Binding the patch of protein described here is a problem of mixed chemistry. Lysines and arginines crowd the helices and one loop, glutamates sit among them, and a small greasy area lies in the middle. Strand edges and loops also expose backbone groups that want hydrogen-bonding partners. A binder has to answer the charges, cover the grease and satisfy the backbone, all with a few helix faces.

The target is the NAD(P)H-dependent FMN reductase from Robiginitalea myxolifaciens, an enzyme that uses NAD(P)H to reduce the flavin FMN. The binder is a 66-residue minibinder. Everything said here about structure or binding is computed by a prediction model, and nothing has been measured in a laboratory.

Target sequence: MRYFRLKAIHMSVILGFAGSNSATSINHRFVKYALKSITSEPTELIELRTLKLPIYDVDVEKASGIPGEIQAIYEKLKSSKAWVFSVNEHNGNPSAYTKSLLDWLSRKDKNFGSELKILLLSTSPGRGGAGSSRAAVASMLKRFGTENIWEFGLPSFNHTFSDEQGITDQELATDFREKLNQFLSSI

Starting binder sequence: SSSGLSAEEIEDKEFNARQRLGVLLRKMMAVVNDGDMSEEEKEKAFAKYEKQYEQALEYLEEVKRL

Predicted structure:
């Protein structure tokens, strides 16, 4: 395919990632499942845990500027069609890694969430499905200009999910597919 | 499946093939938009990724027939 033809069709990619830096992240497994469910659009699964992102610190920014990893993620954000982002929860809040990522993105561009379209997911072993963390992230994204947020939480991950079947609870699977379809039709 | 692979193994192969396509598309668009590359450099880099994309499409079609 010649690059002029590709440029003329304005192709872009749905990016999927989890906010956990754990090698066995249940949120990473959930994002992978969500992207497997998308066959109508190009997607790219990103593993954020491989990024060595410092905790946001004004002295770090003054000394070293915006980390290259943040600049790369920001450029992917600008060129992407949408995000599929699953957040974990520690003590009712997003991980320090997720918070630091969002803090750094806001230093790169205070309106980085403008025009962002996001399927914002969460899951946990508990009945809350990381709902409080997802709500906190949604609130931060709205502060950064995001108006287009579709949300779904998967509770009780160890009983509602397997890699082989995906979401194993029929009502949760139906609700997820409905939300996924709403997201896909709007982007 | 006639391939001897489980349904999960086939599904993983298809997913990985689709991911390869997504990565290659992003790389091709990055080439088009690179302000530091000459037109000659863009044509060469794009042709390389385009060939890889065509090969990846062929592989995806093979996987879908498993």
């Amino acid at each position: 395919m010649r690059y002029f033809r590709l440029k003329a069709i304005h192709m872009s990619v749905i990016l999927g990632f989890a906010g956990s830096n754990s090698a066995t992240s249940i949120n990473h497994r959930f994002v992978k499942y969500a992207l497997k469910s998308i066959t109508s659009e190009p997607t790219e699964l990103i593993e954020l845990r491989t990024l060595k992102l410092p905790i946001y610190d004004v002295d770090v920014e003054k000394a070293s500027g915006i980390p290259g990893e943040i600049q790369a993620i920001y450029e992917k954000l600008k060129s992407s069609k949408a995000w599929v982002f699953s957040v974990n929860e520690h003590n009712g809040n997003p991980s320090a890694y997720t918070k630091s990522l969002l803090d750094w993105l806001s230093r790169k561009d205070k309106n980085f969430g403008s025009e962002l379209k996001i399927l914002l997911l969460s899951t946990s072993p508990g009945r809350g499905g990381a709902g409080s963390s997802r709500a906190a992230v949604a609130s931060m994204l709205k502060r950064f200009g995001t108006e287009n947020i579709w949300e779904f939480g998967l509770p009780s991950f160890n009983h509602t999910f397997s890699d082989e079947q995906g979401i194993t609870d029929q009502e949760l699977a139906t609700d997820f597919r409905e939300k996924l379809n709403q997201f896909l039709s709007s982007i | 499946s006639s391939s001897g692979l489980s349904a999960e193994e086939i599904e993983d192969k298809e997913f990985n093939a689709r991911q390869r396509l997504g990565v290659l598309l992003r790389k091709m668009m990055a080439v088009v938009n690179d302000g530091d590359m000459s037109e000659e450099e863009k044509e060469k880099a794009f042709a390389k990724y385009e060939k890889q994309y065509e090969q990846a499409l062929e592989y995806l079609e093979e996987v879908k027939r498993l």

The starting binder mostly uses its first helix. Its Asp12 forms a salt bridge with the target's Lys36, and its Phe15 covers Lys32, Leu35 and Lys36. Further along, Arg18 and Gln19 hydrogen-bond around target residues Thr39 to Leu45, Leu25 sits on Met11 and Pro42, and Arg26 pairs with Glu44. This is the first parent sequence, and each mutant below is compared with the parent sequence of its moment.

**Val32Trp with Glu54Val**

The first mutant makes two changes. Val32, late in the binder's first helix, becomes a large aromatic residue, and Glu54, in the second helix, loses its charge. Neither old side chain has a steady contact with the target.

Predicted affinity stays about the same, so the parent sequence is kept. Trp32 and Val54 find no steady target contact either, which fits the flat result. The binder's Arg26 gains hydrogen bonds to Ser79, Ser80 and the backbone of Lys76, with no visible benefit.

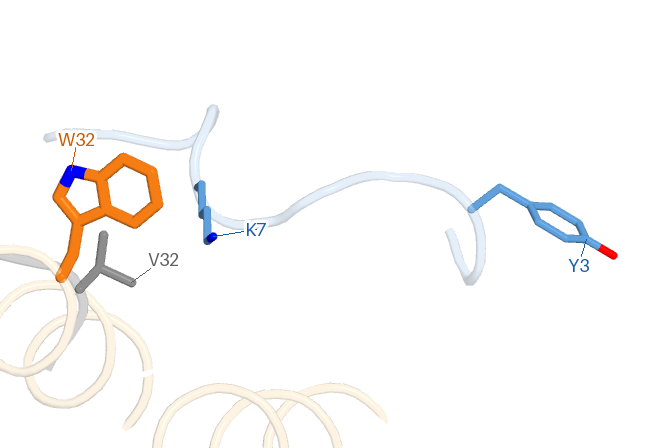
Close-up of Val32Trp near target residues Tyr3 and Lys7, with the old side chain in gray, the new one in orange and the target's residues in blue. The close-ups each come from a single predicted structure, whose polar contacts are dashed; a bond that most other predictions lack is treated as absent in the text.

**Glu11Phe**

Glu11 lies early in the first helix, one position before Asp12, and only grazes the target's Lys36. The change replaces an acid with a bulky aromatic ring in a neighborhood rich in lysine.

This mutant is inferior by the score, and the parent sequence stays. The model no longer settles on a trustworthy placement, so there are no new contacts to read. A likely reason is that a large, uncharged ring suits this lysine-rich edge less well than an acid does.

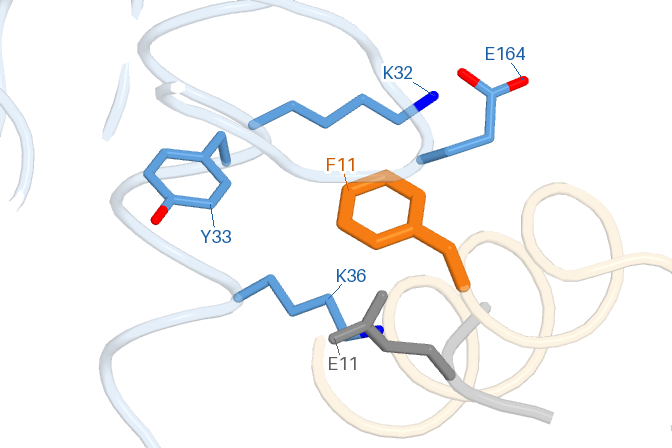
Close-up of Glu11Phe near target residues Lys32, Tyr33, Lys36 and Glu164.

**Phe15Glu with Gln19Leu**

Here two contact residues of the first helix change character. Phe15 lies across the target's Lys32, Leu35 and Lys36, and becomes an acid. Gln19 hydrogen-bonds to Thr43 and to the backbone of Leu45 while resting on Glu44, and becomes a greasy leucine.

Predicted affinity falls, and the parent sequence is retained. The binding pose is no longer predicted with confidence. Leucine cannot replace the side-chain hydrogen bonds of Gln19, and glutamate gives up the aromatic surface of Phe15. Since the changes come together, the loss cannot be divided between them.

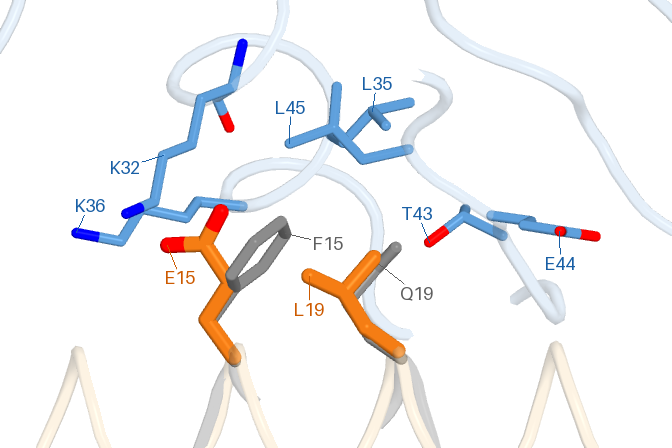
Close-up of Phe15Glu and Gln19Leu, laid onto the earlier design's pose, near target residues Lys32, Leu35, Lys36, Thr43, Glu44 and Leu45.

**Gly22Trp**

Gly22 sits mid-helix, where it makes only light contact with the target's Val13, Pro42 and Thr43. The change puts the largest natural side chain where there was none.

It is computed to be unfavorable, so the parent sequence does not change. Again the model offers no reliable pose. The probable cause is size: the helix seems to run close to the target here, leaving little room for an indole ring.

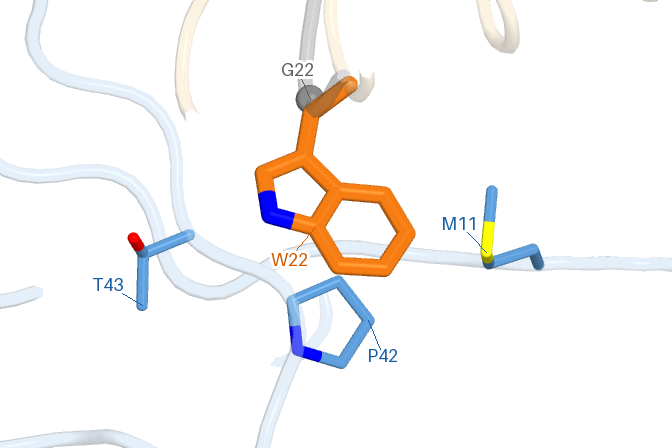
Close-up of Gly22Trp near target residues Met11, Pro42 and Thr43.

**Glu50Arg**

Glu50 is on the second helix and has no steady target contact in this parent sequence. The change reverses its charge, on a side of the interface where the target shows Arg2 and Arg5.

By the score the mutant is neither superior nor inferior, and the parent sequence carries on. The new Arg50 comes near the target's Arg2, a pairing of like charges. Arg26 of the binder again gains hydrogen bonds to Ser79, Ser80 and the backbone of Lys76. One may suspect that small gains and losses cancel, but the contacts do not prove it.

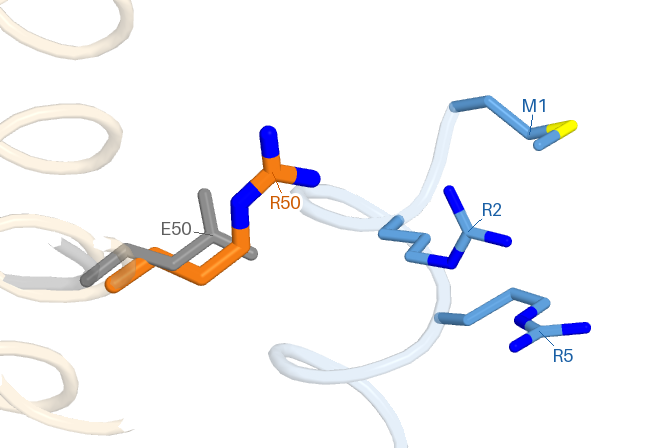
Close-up of Glu50Arg near target residues Met1, Arg2 and Arg5.

**Leu25Phe**

Leu25 is in the middle of the first helix and packs against the target's Met11 and Pro42. Phenylalanine keeps the greasy character but is larger and aromatic.

Predicted affinity decreases, and the parent sequence stands. No dependable pose remains to show where Phe25 would go. Since polarity hardly changes, the extra bulk is the likeliest problem.

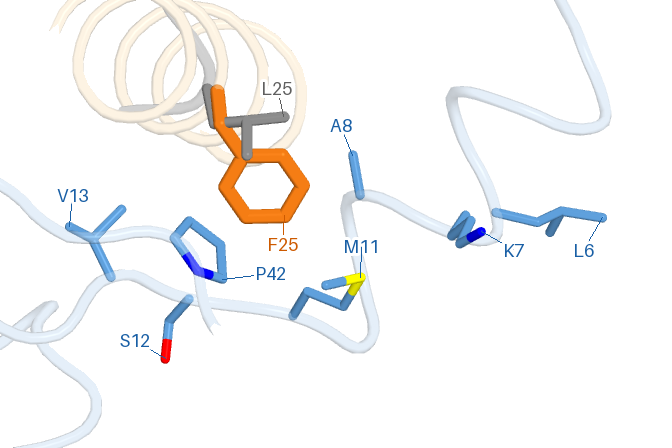
Close-up of Leu25Phe near target residues Leu6, Lys7, Ala8, Met11, Ser12, Val13 and Pro42.

**Glu8Thr with Glu54Val**

Glu8, near the start of the first helix, lies against the target's Glu164, acid beside acid. It becomes a small, uncharged threonine. Glu54 of the second helix, still without a steady contact, becomes valine.

The prediction hardly moves, and the parent sequence is kept. Neither Thr8 nor Val54 holds a steady target contact. Relief from the like charges at Glu164 may be offset by the lost packing, though the pair cannot be separated.

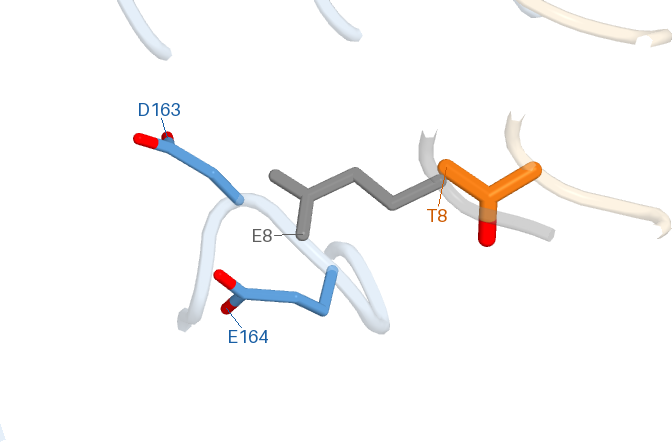
Close-up of Glu8Thr near target residues Asp163 and Glu164.

**Glu11Lys with Met29Gln**

Both changes are in the first helix. Glu11, which grazes the target's Lys36, reverses its charge. Met29, which touches Met11 only lightly, becomes a polar glutamine.

Predicted affinity rises, and this double mutant becomes the new parent sequence. Gln29 hydrogen-bonds to the backbone of the target's Met11 and packs on its side chain, while Lys11 makes no steady contact. Elsewhere, Leu21 now packs on Pro42, and the backbone of Arg18 bonds with that of Thr43. The visible gain is at Gln29, whose polar side chain can answer an exposed backbone group, but the two changes were never tested apart.

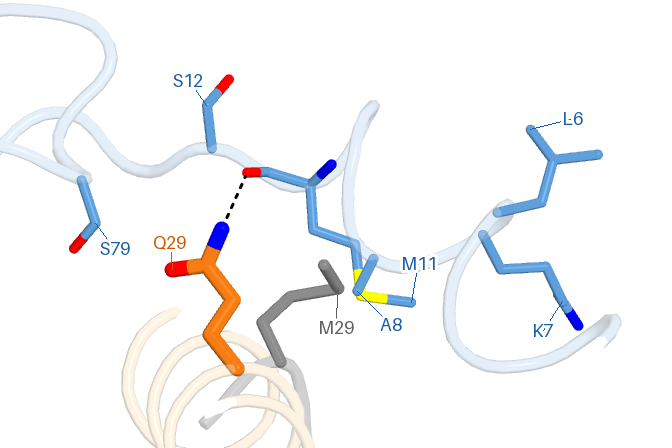
Close-up of Met29Gln near target residues Leu6, Lys7, Ala8, Met11, Ser12 and Ser79.

**Gln19Asn**

In the new parent sequence, Gln19 hydrogen-bonds to the target's Thr43 and to the backbone of Thr43 and Leu45, and packs on Glu44 and Leu45. Asparagine carries the same amide group on a side chain one carbon shorter.

The mutant is far inferior by the score, and the parent sequence remains. The model loses its confident pose. As the chemistry is otherwise the same, reach is the natural suspect.

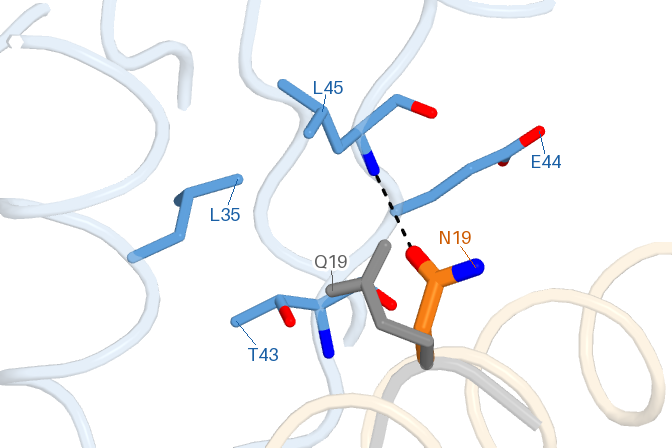
Close-up of Gln19Asn near target residues Leu35, Thr43, Glu44 and Leu45.

**Leu25Ser**

Position 25 comes up again. Leu25 now packs on the target's Met11, Val13 and Pro42, and the change trades this greasy side chain for a small polar one.

Predicted affinity increases by a large margin, and Leu25Ser joins the parent sequence. Ser25 still packs on Met11 and adds a hydrogen bond to the backbone of Ser12, although contact with Val13 and Pro42 is lost. A small hydroxyl side chain apparently suits this tight, partly polar spot better than either leucine or phenylalanine. The extra hydrogen bonds of Arg26 to Ser79, Ser80 and the Lys76 backbone vanish without apparent harm.

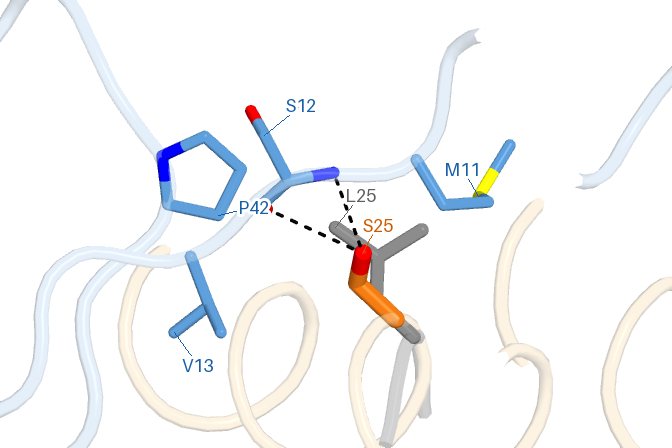
Close-up of Leu25Ser near target residues Met11, Ser12, Val13 and Pro42.

**Glu39Leu with Glu54Met**

Two acids of the second helix become greasy. Glu39 packs on the target's Arg2 and forms a salt bridge with Arg5. Glu54, idle in the starting design, now forms one with Lys7.

This is computed to be strongly unfavorable, so the parent sequence holds. Leu39 packs on Met1 and Tyr3 instead, and Met54 has no steady contact. Two salt bridges to a basic part of the target are gone, the likely reason for the drop, but the share of each is unknown.

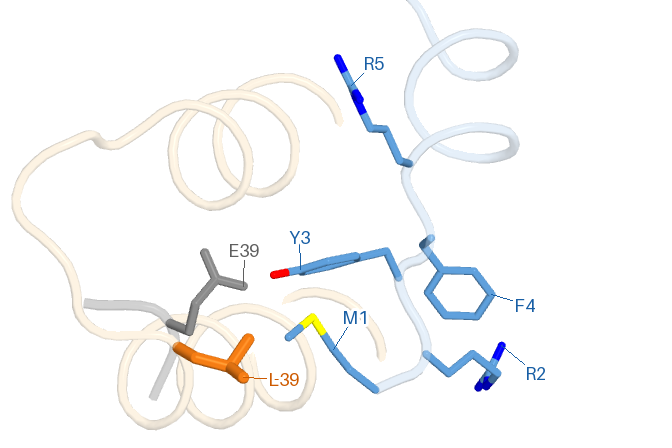
Close-up of Glu39Leu near target residues Met1, Arg2, Tyr3, Phe4 and Arg5.

**Asn33Arg**

Asn33 is near the end of the first helix and has no steady contact. The change gives it a long, positively charged side chain, in reach of a target helix that carries both Glu75 and Lys78.

The mutant is superior by the score and becomes the parent sequence. Arg33 forms a salt bridge with Glu75 and packs on Lys78. As a single change, it ties the gain to this position, and the new charge pair is the probable cause.

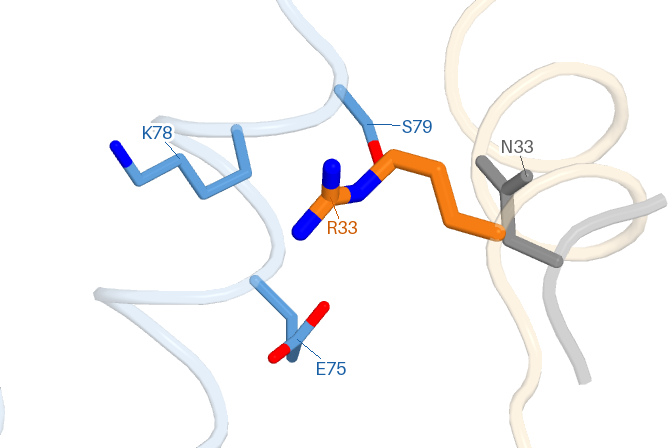
Close-up of Asn33Arg near target residues Glu75, Lys78 and Ser79.

**Glu8Ser**

Glu8 now only brushes the target's Glu164. Serine removes the charge and most of the side chain.

Predicted affinity falls sharply, and the parent sequence is unchanged. Ser8 has no steady contact, and Ser25 loses its touch with the target's Ser12, including the backbone hydrogen bond. So slight a contact at Glu8 does not explain so large a drop.

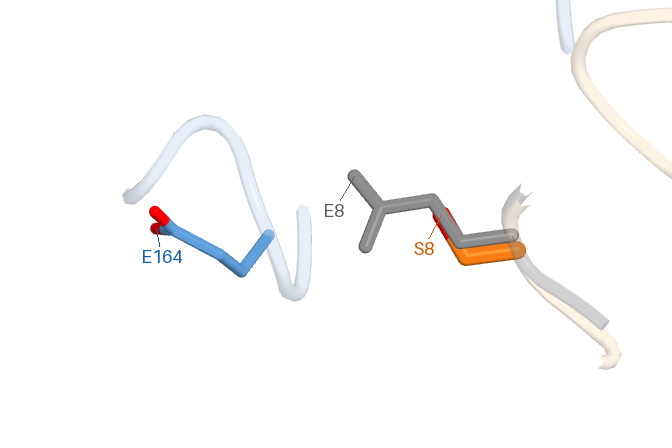
Close-up of Glu8Ser near target residue Glu164.

**Glu8Ser with Lys13Arg**

The same serine returns, together with a swap of one basic residue for another at position 13 of the first helix. Lys13 has no steady target contact.

Once more the prediction is much worse, and the parent sequence stays. Neither Ser8 nor Arg13 makes a steady contact. Arg13 does not rescue the mutant, and the contacts leave the cause open.

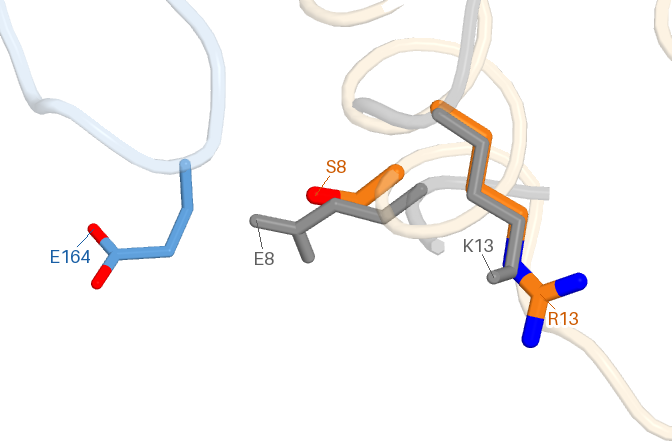
Close-up of Glu8Ser, from the mutant that also carries Lys13Arg, near target residue Glu164.

**Glu39Asp**

Glu39, with its salt bridge to the target's Arg5 and its packing on Arg2, is changed alone this time. Aspartate keeps the charge but is one carbon shorter.

The mutant is computed to be unfavorable, and the parent sequence is kept. Asp39 retains both contacts, yet Ser25 no longer packs on Ser12 and Gln29 loses a hydrogen bond to the backbone of Ala8. The shorter reach may strain the fit, but this is a tentative reading.

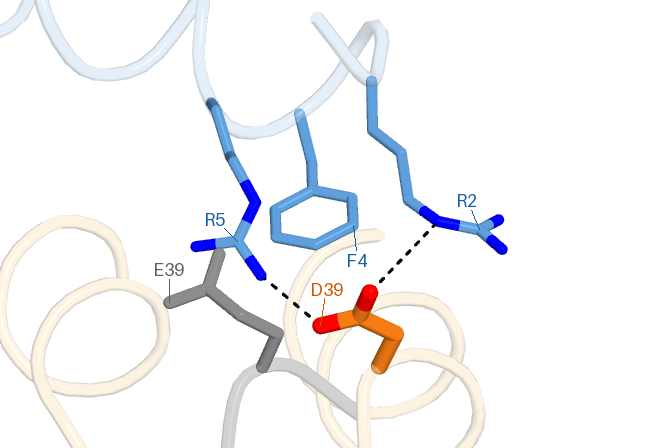
Close-up of Glu39Asp near target residues Arg2, Phe4 and Arg5.

**Gln19Asn, in the current parent sequence**

The shorter amide is tried again in the changed background. Here Gln19 hydrogen-bonds to the target's Thr43 and packs on Glu44 and Leu45.

Predicted affinity drops again, and the parent sequence is not replaced. This time a pose can be read: Asn19 only skims Thr43, Glu44 and Leu45. That agrees with the idea that asparagine is too short here.

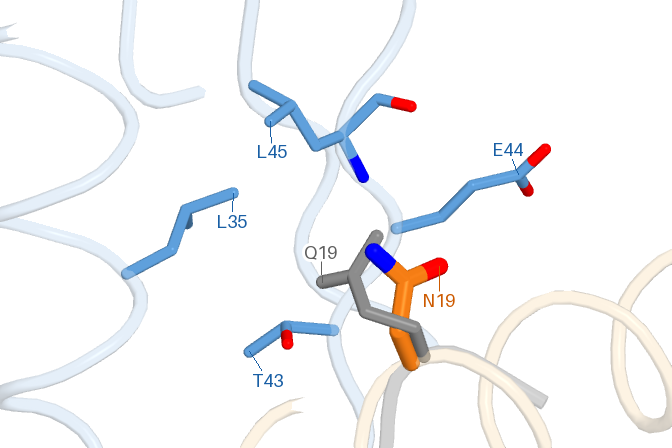
Close-up of Gln19Asn near target residues Leu35, Thr43, Glu44 and Leu45.

**The best design and what this target wants**

The overall best is the parent sequence with Asn33Arg, which also carries Glu11Lys, Met29Gln and Leu25Ser. Its predicted affinity is far above that of the starting binder.

Final binder sequence: SSSGLSAEEIKDKEFNARQRLGVLSRKMQAVVRDGDMSEEEKEKAFAKYEKQYEQALEYLEEVKRL

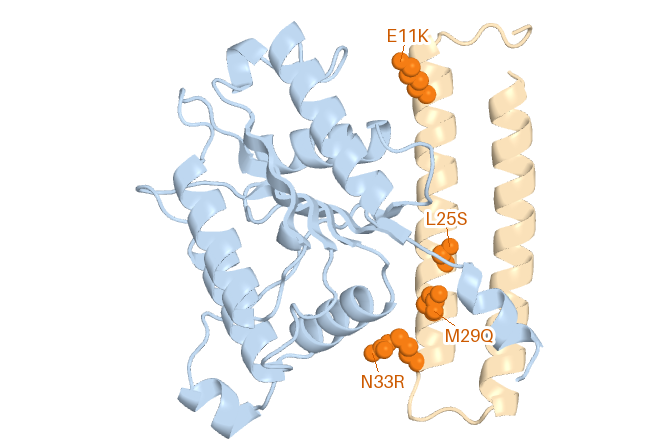
The whole final complex, with the target in pale blue, the binder in pale orange and the side chains that differ from the start as orange spheres.

The predictions favor a first helix that matches the target's chemistry step by step. Position 19 needs glutamine, long enough to reach Thr43 and pack on Glu44 and Leu45; asparagine fails in two backgrounds. Position 25 favors a small polar residue beside Met11 and Ser12, with serine well ahead of leucine, and phenylalanine behind leucine. Position 33 rewards a long basic side chain that can pair with Glu75. Glutamine at 29 makes good contacts with the backbone around Met11, but its benefit was seen only together with Lys11.

On the second helix, acids suit the target's basic Arg2, Arg5 and Lys7. Glutamate at 39 is preferred to aspartate, and losing the acids at 39 and 54 together is very costly. In the final model Glu43 and Glu50 also pair with Arg2 and Lys7, though Glu50Arg made no difference in the starting design.

Asp12, Phe15 and Arg26 hold central contacts throughout, but none was tested alone. Bulky aromatics at 11, 22 and 25 are best avoided. Glu8 is best left alone in the improved design, even though the contacts do not say why and a threonine there, paired with Glu54Val, was tolerated at the start.